# Fitting a nanobody to a leucine-rich repeat protein from Brachyspira

This site asks a binder to cover a pair of neighbouring aromatic rings while accommodating both acidic and basic side chains around them. Nearly all of it lies in loops. Burying the rings can pay, but burying a charge without a partner is costly.

The target is a Brachyspira leucine-rich repeat protein, possibly just one domain of it: MKLPNNLETIPDSMLESCGSINTITIPASVKKIENSVFFYCKNFENIRFLNGNLQSMTVGKDIFAGCPLKNVYIPKNSSASDEEWRNTLGIKSTVKIIRE

The starting binder is a 120-residue nanobody: QVQLQESGGGLVQAGGSLRLSCAASGSLGSKNIMGWYRQAPGKQRELVAAISTRGKIKYANSVKGRFTISRDNAANTVYLQMNSLKPEDTAVYYCNVRLLGEDEDDIEYWGQGTQVTVSS

Co-folded model of the target and the binder:
């Protein structure tokens, strides 16, 4: 699934039909990801962030509840540490953070 | 260990209503998802509705506007109010709970199922 390049907020209603989605790329324009926005996206394994400036984003709680998340891709030049990304996203230690 | 007991199934005429309940025994922890799946003969089990401990809800498109999921966190019980029932809603309905692991994998438990039959 491809999100609009100028999207600023991922609202909790945008992904209601996410049952078949495996991978989502978050455009660099996104500043806010609402609470539980990927709730029960049962095939959702991969998320890619195009914005490496973690401090510019507000990330809600439990955004991956019920997801089989495996990989988080972040820009190689992100100054935030892997730990900072992990804590902000609320992801399990088994989820891989991949700098690309 | 979690055990799930569904109740409220039965035979109903099209246009009618049923209310399903599912009580969980054991500890569900602070974060979990309770929900309902259904399986009609010859079809794959499909999600009907799910609700998190925080009240976030997901419905299948086929039941939106007709079914309402709710839960009582103190009683560890999930409900499904099914209105405007159609023959295509005929299925075995299964209660499900998914315990959300903090660092471990999620754990799922399933009920034994309750039959819902909608006659035309």
């Amino acid at each position: 699934m491809k999100l609009p390049n100028n999207l600023e907020t991922i609202p909790d209603s945008m992904l209601e039909s996410c049952g078949s989605i495996n991978t989502i790329t978050i455009p660099a324009s996104v500043k806010k990801i609402e609470n539980s926005v990927f709730f029960y996206c049962k095939n959702f394994e991969n998320i890619r962030f195009l914005n490496g400036n973690l401090q510019s984003m507000t990330v809600g709680k439990d955004i991956f509840a019920g997801c089989p998340l495996k990989n988080v891709y972040i820009p190689k030049n992100s100054s935030a540490s892997d730990e900072e990304w992990r804590n902000t996203l609320g992801i399990k230690s088994t989820v891989k953070i991949i700098r690309e | 260990q979690v055990q799930l007991q569904e109740s409220g199934g039965g035979l109903v005429q099209a246009g009618g209503s049923l209310r399903l309940s599912c009580a969980a025994s054991g500890s569900l922890g602070s974060k979990n998802i309770m929900g309902w799946y259904r399986q009609a003969p010859g079809k794959q089990r499909e999600l009907v509705a799910a609700i998190s401990t925080r009240g976030k809800i997901k419905y299948a498109n086929s039941v939106k506007g007709r079914f309402t999921i709710s839960r009582d966190n103190a009683a560890n019980t999930v409900y499904l109010q099914m209105n405007s029932l159609k023959p295509e809603d005929t299925a075995v309905y299964y209660c499900n709970v998914r315990l959300l692991g903090e660092d471990e994998d999620d754990i799922e438990y399933w009920g034994q199922g309750t039959q819902v039959t909608v006659s035309s």

Numbering runs sequentially along each chain, not by an antibody scheme. All structures and binding effects here are computed, and none is measured.

Initially, the nanobody gathers I33, Y37, L47, A50, S52, K56 and K58 around the target's F39 and Y40. Its K31 and R54 pair with target D62, K56 with D12, K64 with E16, and D106 with K92. Each step makes one substitution in the parent, the best design so far.

## 1. K31F

K31F, in CDR1, ranks lower than the parent. The lysine forms a salt bridge with target D62, whereas phenylalanine simply rests against D62 and A65. Binder I33 and L100 gain packing on A65, and D103 loses its hydrogen bond to the backbone of target S93. The extra packing probably cannot repay leaving a carboxylate beside a nonpolar ring, and K31 stays.

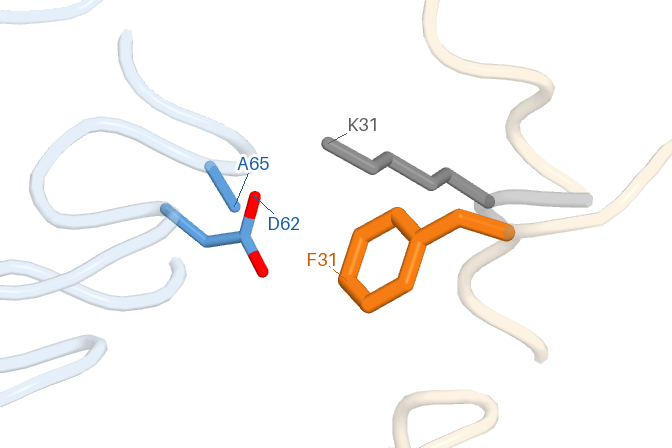
K31F with target D62 and A65, showing the old side chain in gray, the new one in orange and target residues in blue. Each close-up shows one of several predicted models, with close polar atoms joined by dashes; a bond that most other predictions lack is treated as absent in the text.

## 2. R98L

With R98L in CDR3, the modelled interface improves. Arginine holds its positive charge close to target K42, while leucine is neutral and only grazes Y40, K42 and G66. Since it adds so little contact, relief of repulsion is the likely benefit. This design becomes the parent.

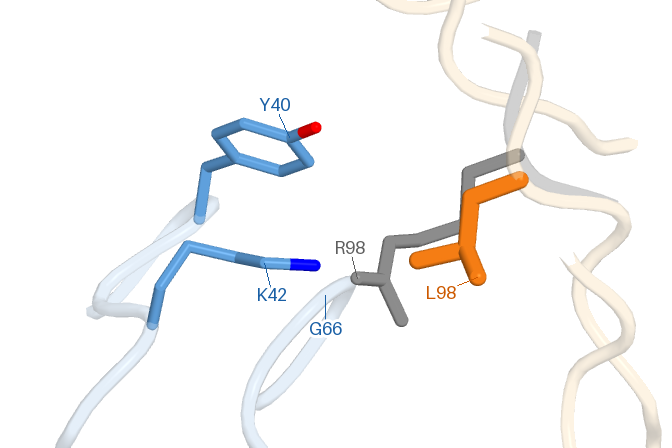
R98L beside target Y40, K42 and G66.

## 3. L100F

L100F makes a much poorer predicted binder. This CDR3 leucine just brushes target A65 and G66, and phenylalanine packs against A65. A rigid ring may be hard to accommodate so near the target's backbone, though the contacts do not explain so large a penalty. L100 remains.

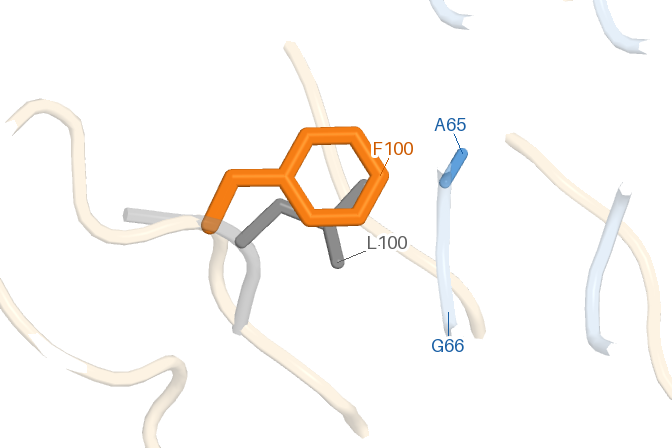
L100F near target A65 and G66.

## 4. A50V

A50V, in CDR2, is expected to enhance affinity. In the parent, the alanine packs only on target Y40, while valine reaches both F39 and Y40. Its added methyl groups plausibly fill space against the rings, enough to outweigh the loss of binder N96's hydrogen bond to Y40. The parent now carries R98L/A50V.

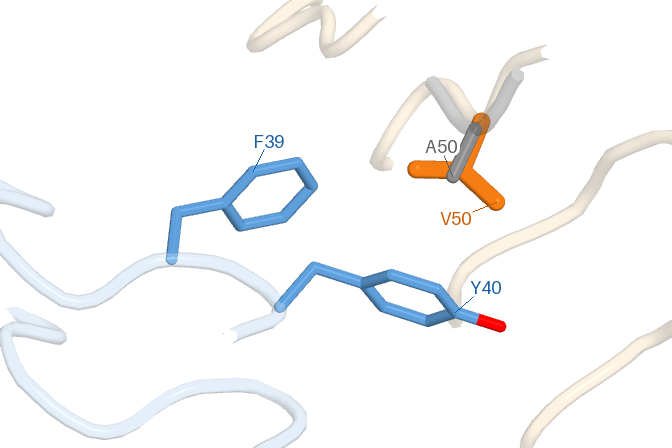
A50V at target F39 and Y40.

## 5. I33H

The modelled interface deteriorates sharply with I33H. The CDR1 isoleucine lies against target F39 and Y40, and histidine keeps those contacts while extending to A65. A flat, polar ring is probably a poor replacement for a branched hydrocarbon here, especially as no hydrogen bond appears to compensate for burying it. I33 is retained.

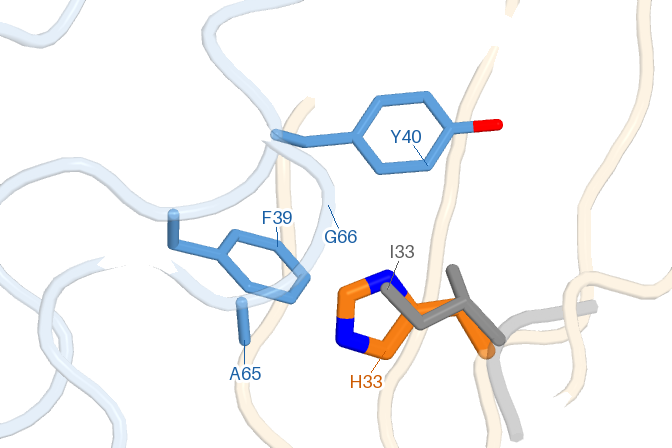
I33H with target F39, Y40, A65 and G66.

## 6. L98K

L98K ranks lower. Leucine's light contacts with target Y40 and K42 disappear, and lysine merely skims G66. The substitution restores a positive charge where arginine also fares worse than leucine, which suggests that the neighbourhood of K42 disfavours cations. The parent keeps L98.

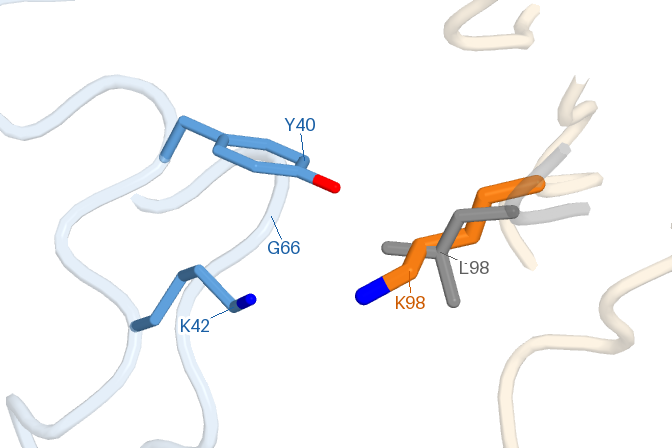
L98K alongside target Y40, K42 and G66.

## 7. D103E

D103E leaves the ranking about where it is. In the current parent, this CDR3 aspartate makes only glancing contact with target K92, S93 and T94. The longer glutamate hydrogen-bonds to S93, but such a bond may do little more than replace one to water. The substitution is not adopted.

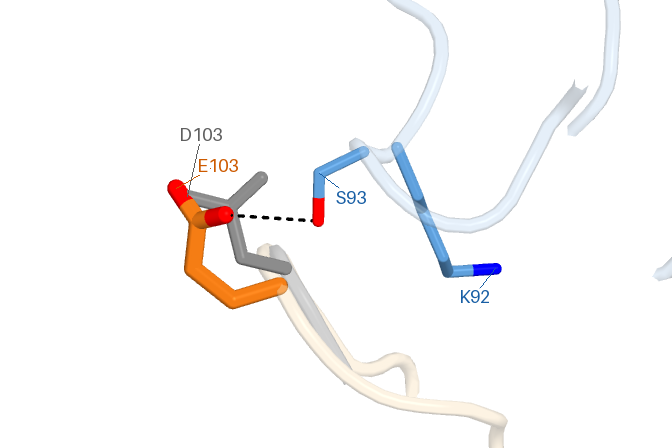
D103E near target K92 and S93.

## 8. D103H

Predicted binding is essentially unchanged by D103H. In place of aspartate's light contacts, histidine makes a backbone hydrogen bond with target S93. With neither extra length nor loss of the negative charge mattering much, this side chain seems to contribute little. D103 stays.

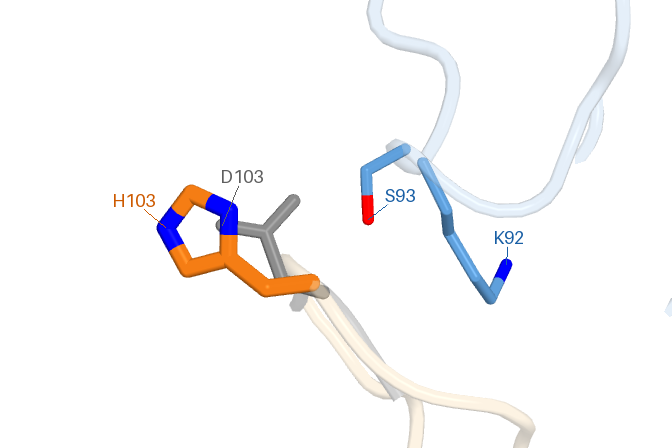
D103H next to target K92 and S93.

## 9. D106Y

D106Y ranks far lower. The CDR3 aspartate forms a salt bridge with target K92, which tyrosine cannot reproduce. The variant cannot be placed reliably on the target, so its contacts are unknown. Lost charge, added bulk or both could be responsible, and D106 is kept.

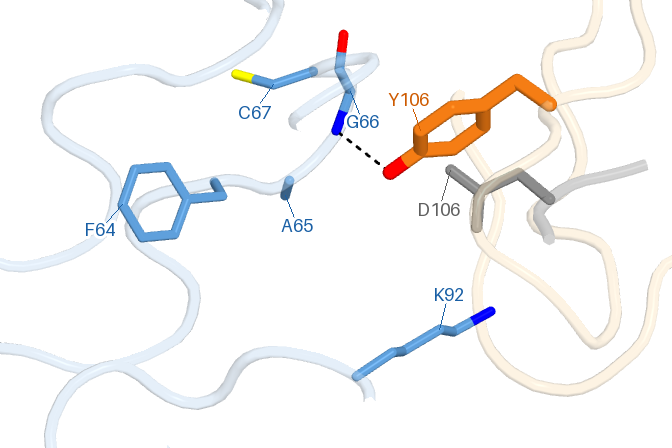
D106Y with target F64, A65, G66, C67 and K92.

## 10. I33M

I33M is expected to reduce affinity. Methionine preserves isoleucine's packing on target F39 and Y40 and stretches on to A65 and G66. As with histidine, touching more of the target does not help. Being hydrophobic is apparently not enough, and a flexible chain may fit the rings less snugly than a compact one. The parent keeps I33.

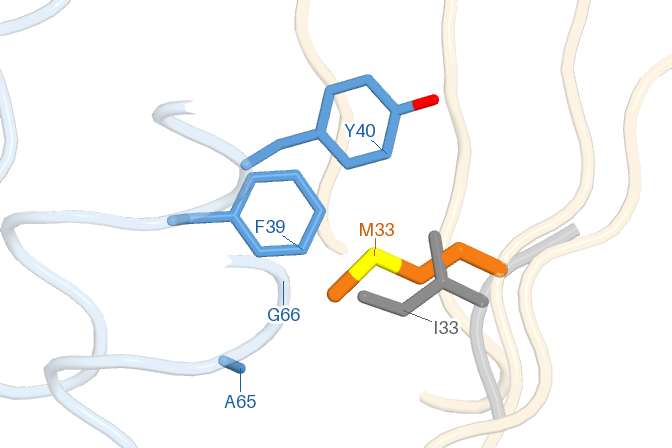
I33M against target F39, Y40, A65 and G66.

## 11. I33V

I33V ranks about level with the parent. Valine is one carbon smaller than isoleucine, yet still packs on target F39 and Y40. Both branch at the beta carbon, unlike histidine and methionine, so a compact, branched hydrocarbon appears to be what this position needs. With no clear gain, I33 remains.

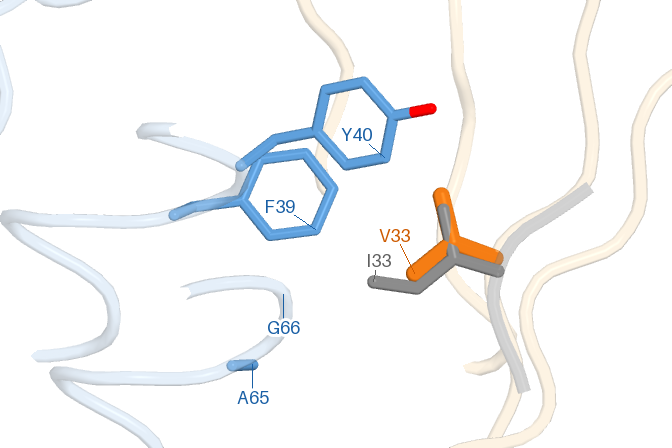
I33V beside target F39, Y40, A65 and G66.

## 12. V50L

V50L yields a far poorer predicted binder. Leucine contacts target F39 and Y40 just as valine does, but binder K58 loses a hydrogen bond to the Y40 backbone. The series suggests a tight space that alanine underfills and leucine overfills, perhaps pushing neighbouring groups apart. V50 is retained.

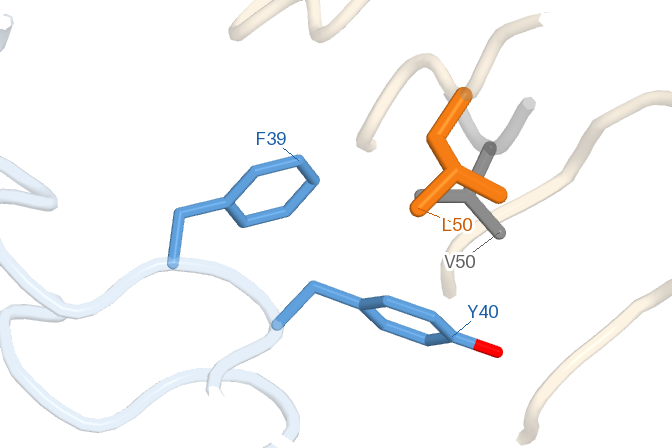
V50L against target F39 and Y40.

## 13. I57T

I57T, in CDR2, has no appreciable effect on the ranking. Isoleucine and threonine both sit at the fringe of target F39. So little contact is involved that introducing a hydroxyl presumably costs little, and the parent is unchanged.

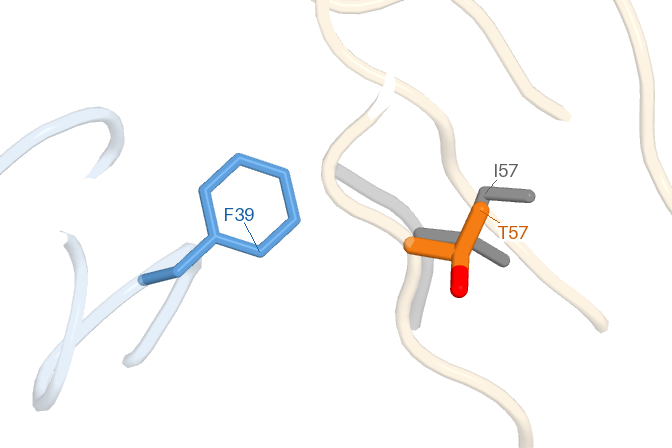
I57T near target F39.

## 14. D106Q

With D106Q, the modelled interface deteriorates. Glutamine trades the salt bridge to target K92 for a hydrogen bond to the backbone of C67, and binder Y37 loses its packing on target Y40. The penalty is smaller than with tyrosine, but both neutral replacements fall behind, pointing to the charge pair as the valuable feature. D106 stays.

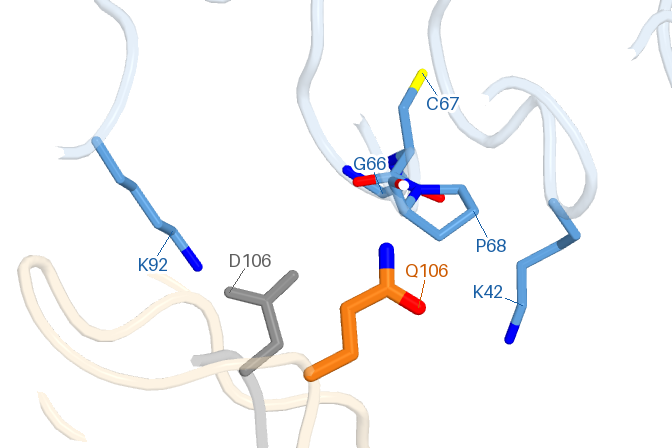
D106Q with target K42, G66, C67, P68 and K92.

## 15. E108Y

E108Y is a poorer predicted binder than the parent. This CDR3 glutamate lies just within reach of target K42. Tyrosine grazes both K42 and Y40, and binder I33 gains packing on target A65. Even without a salt bridge, the acid may usefully offset the lysine's charge, which a loosely placed ring cannot do. E108 is kept.

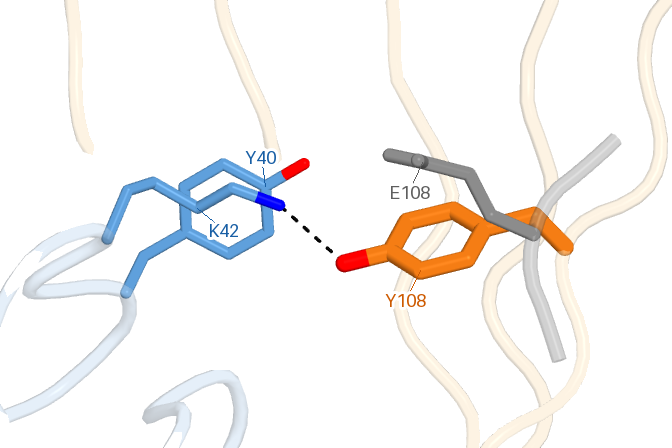
E108Y beside target Y40 and K42.

## 16. I57L

The ranking hardly moves with I57L. Leucine, like isoleucine, makes only marginal contact with target F39. Together with the threonine result, this suggests that the position is fairly indifferent to branching and polarity. I57 remains.

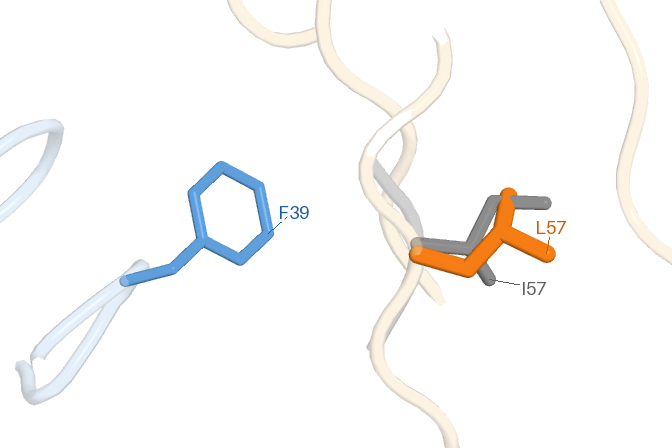
I57L close to target F39.

## 17. E102T

E102T leaves the modelled interface neither clearly better nor worse. The CDR3 glutamate skirts target K92, and threonine skirts K92 and S93. Unlike D106, this acid forms no salt bridge with the lysine, which may be why it is dispensable. The substitution is not carried forward.

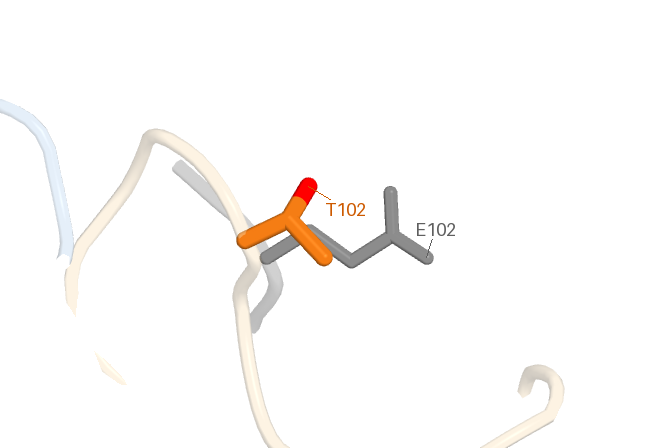
E102T, with no target residue close enough to be drawn.

## 18. S52I

S52I, in CDR2, ranks lower. Serine and isoleucine both pack on target F39, and binder K31 gains packing on target D62. The contacts show no obvious defect, although a larger nonpolar group may crowd this edge of the aromatic patch. S52 stays.

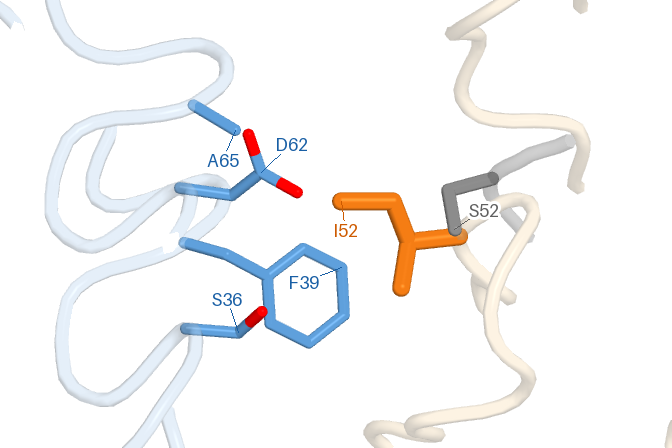
S52I with target S36, F39, D62 and A65.

## What this target wants

The best design carries R98L/A50V and ranks far higher than the starting nanobody, though its modelled interface is only moderately certain.

Its sequence is: QVQLQESGGGLVQAGGSLRLSCAASGSLGSKNIMGWYRQAPGKQRELVAVISTRGKIKYANSVKGRFTISRDNAANTVYLQMNSLKPEDTAVYYCNVLLLGEDEDDIEYWGQGTQVTVSS

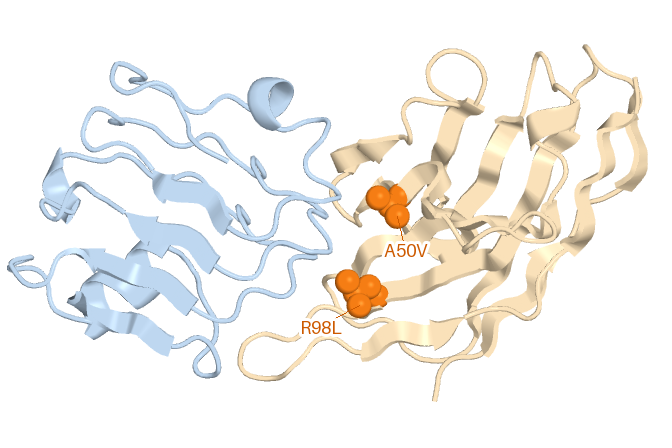
The whole final complex, with the target in pale blue, the binder in pale orange and side chains that differ from the start as orange spheres.

The predictions favor a closely fitted cover for target F39 and Y40, with valine at binder position 50, isoleucine or valine at 33, and the small serine at 52. Binder Y37, L47, K56 and K58 complete that cover in the model, although no step tests them.

Around the rings, the predictions favor complementary charge: binder K31 opposite target D62, and binder D106 opposite target K92. Binder R54, K56 and K64 supply further, untested salt bridges to target D62, D12 and E16, respectively. Near target K42, neutral leucine is preferred at binder position 98 and glutamate at 108. Binder positions 57, 102 and 103 tolerate the substitutions tried, without benefit.

The changes predicted to hurt are a positive charge at 98, longer or bulkier side chains at 33, 50 and 52, an aromatic ring at 100, and neutral replacements for the charges at 31, 106 and 108. On this surface, fit and charge appear to matter more than how much of the target a side chain touches.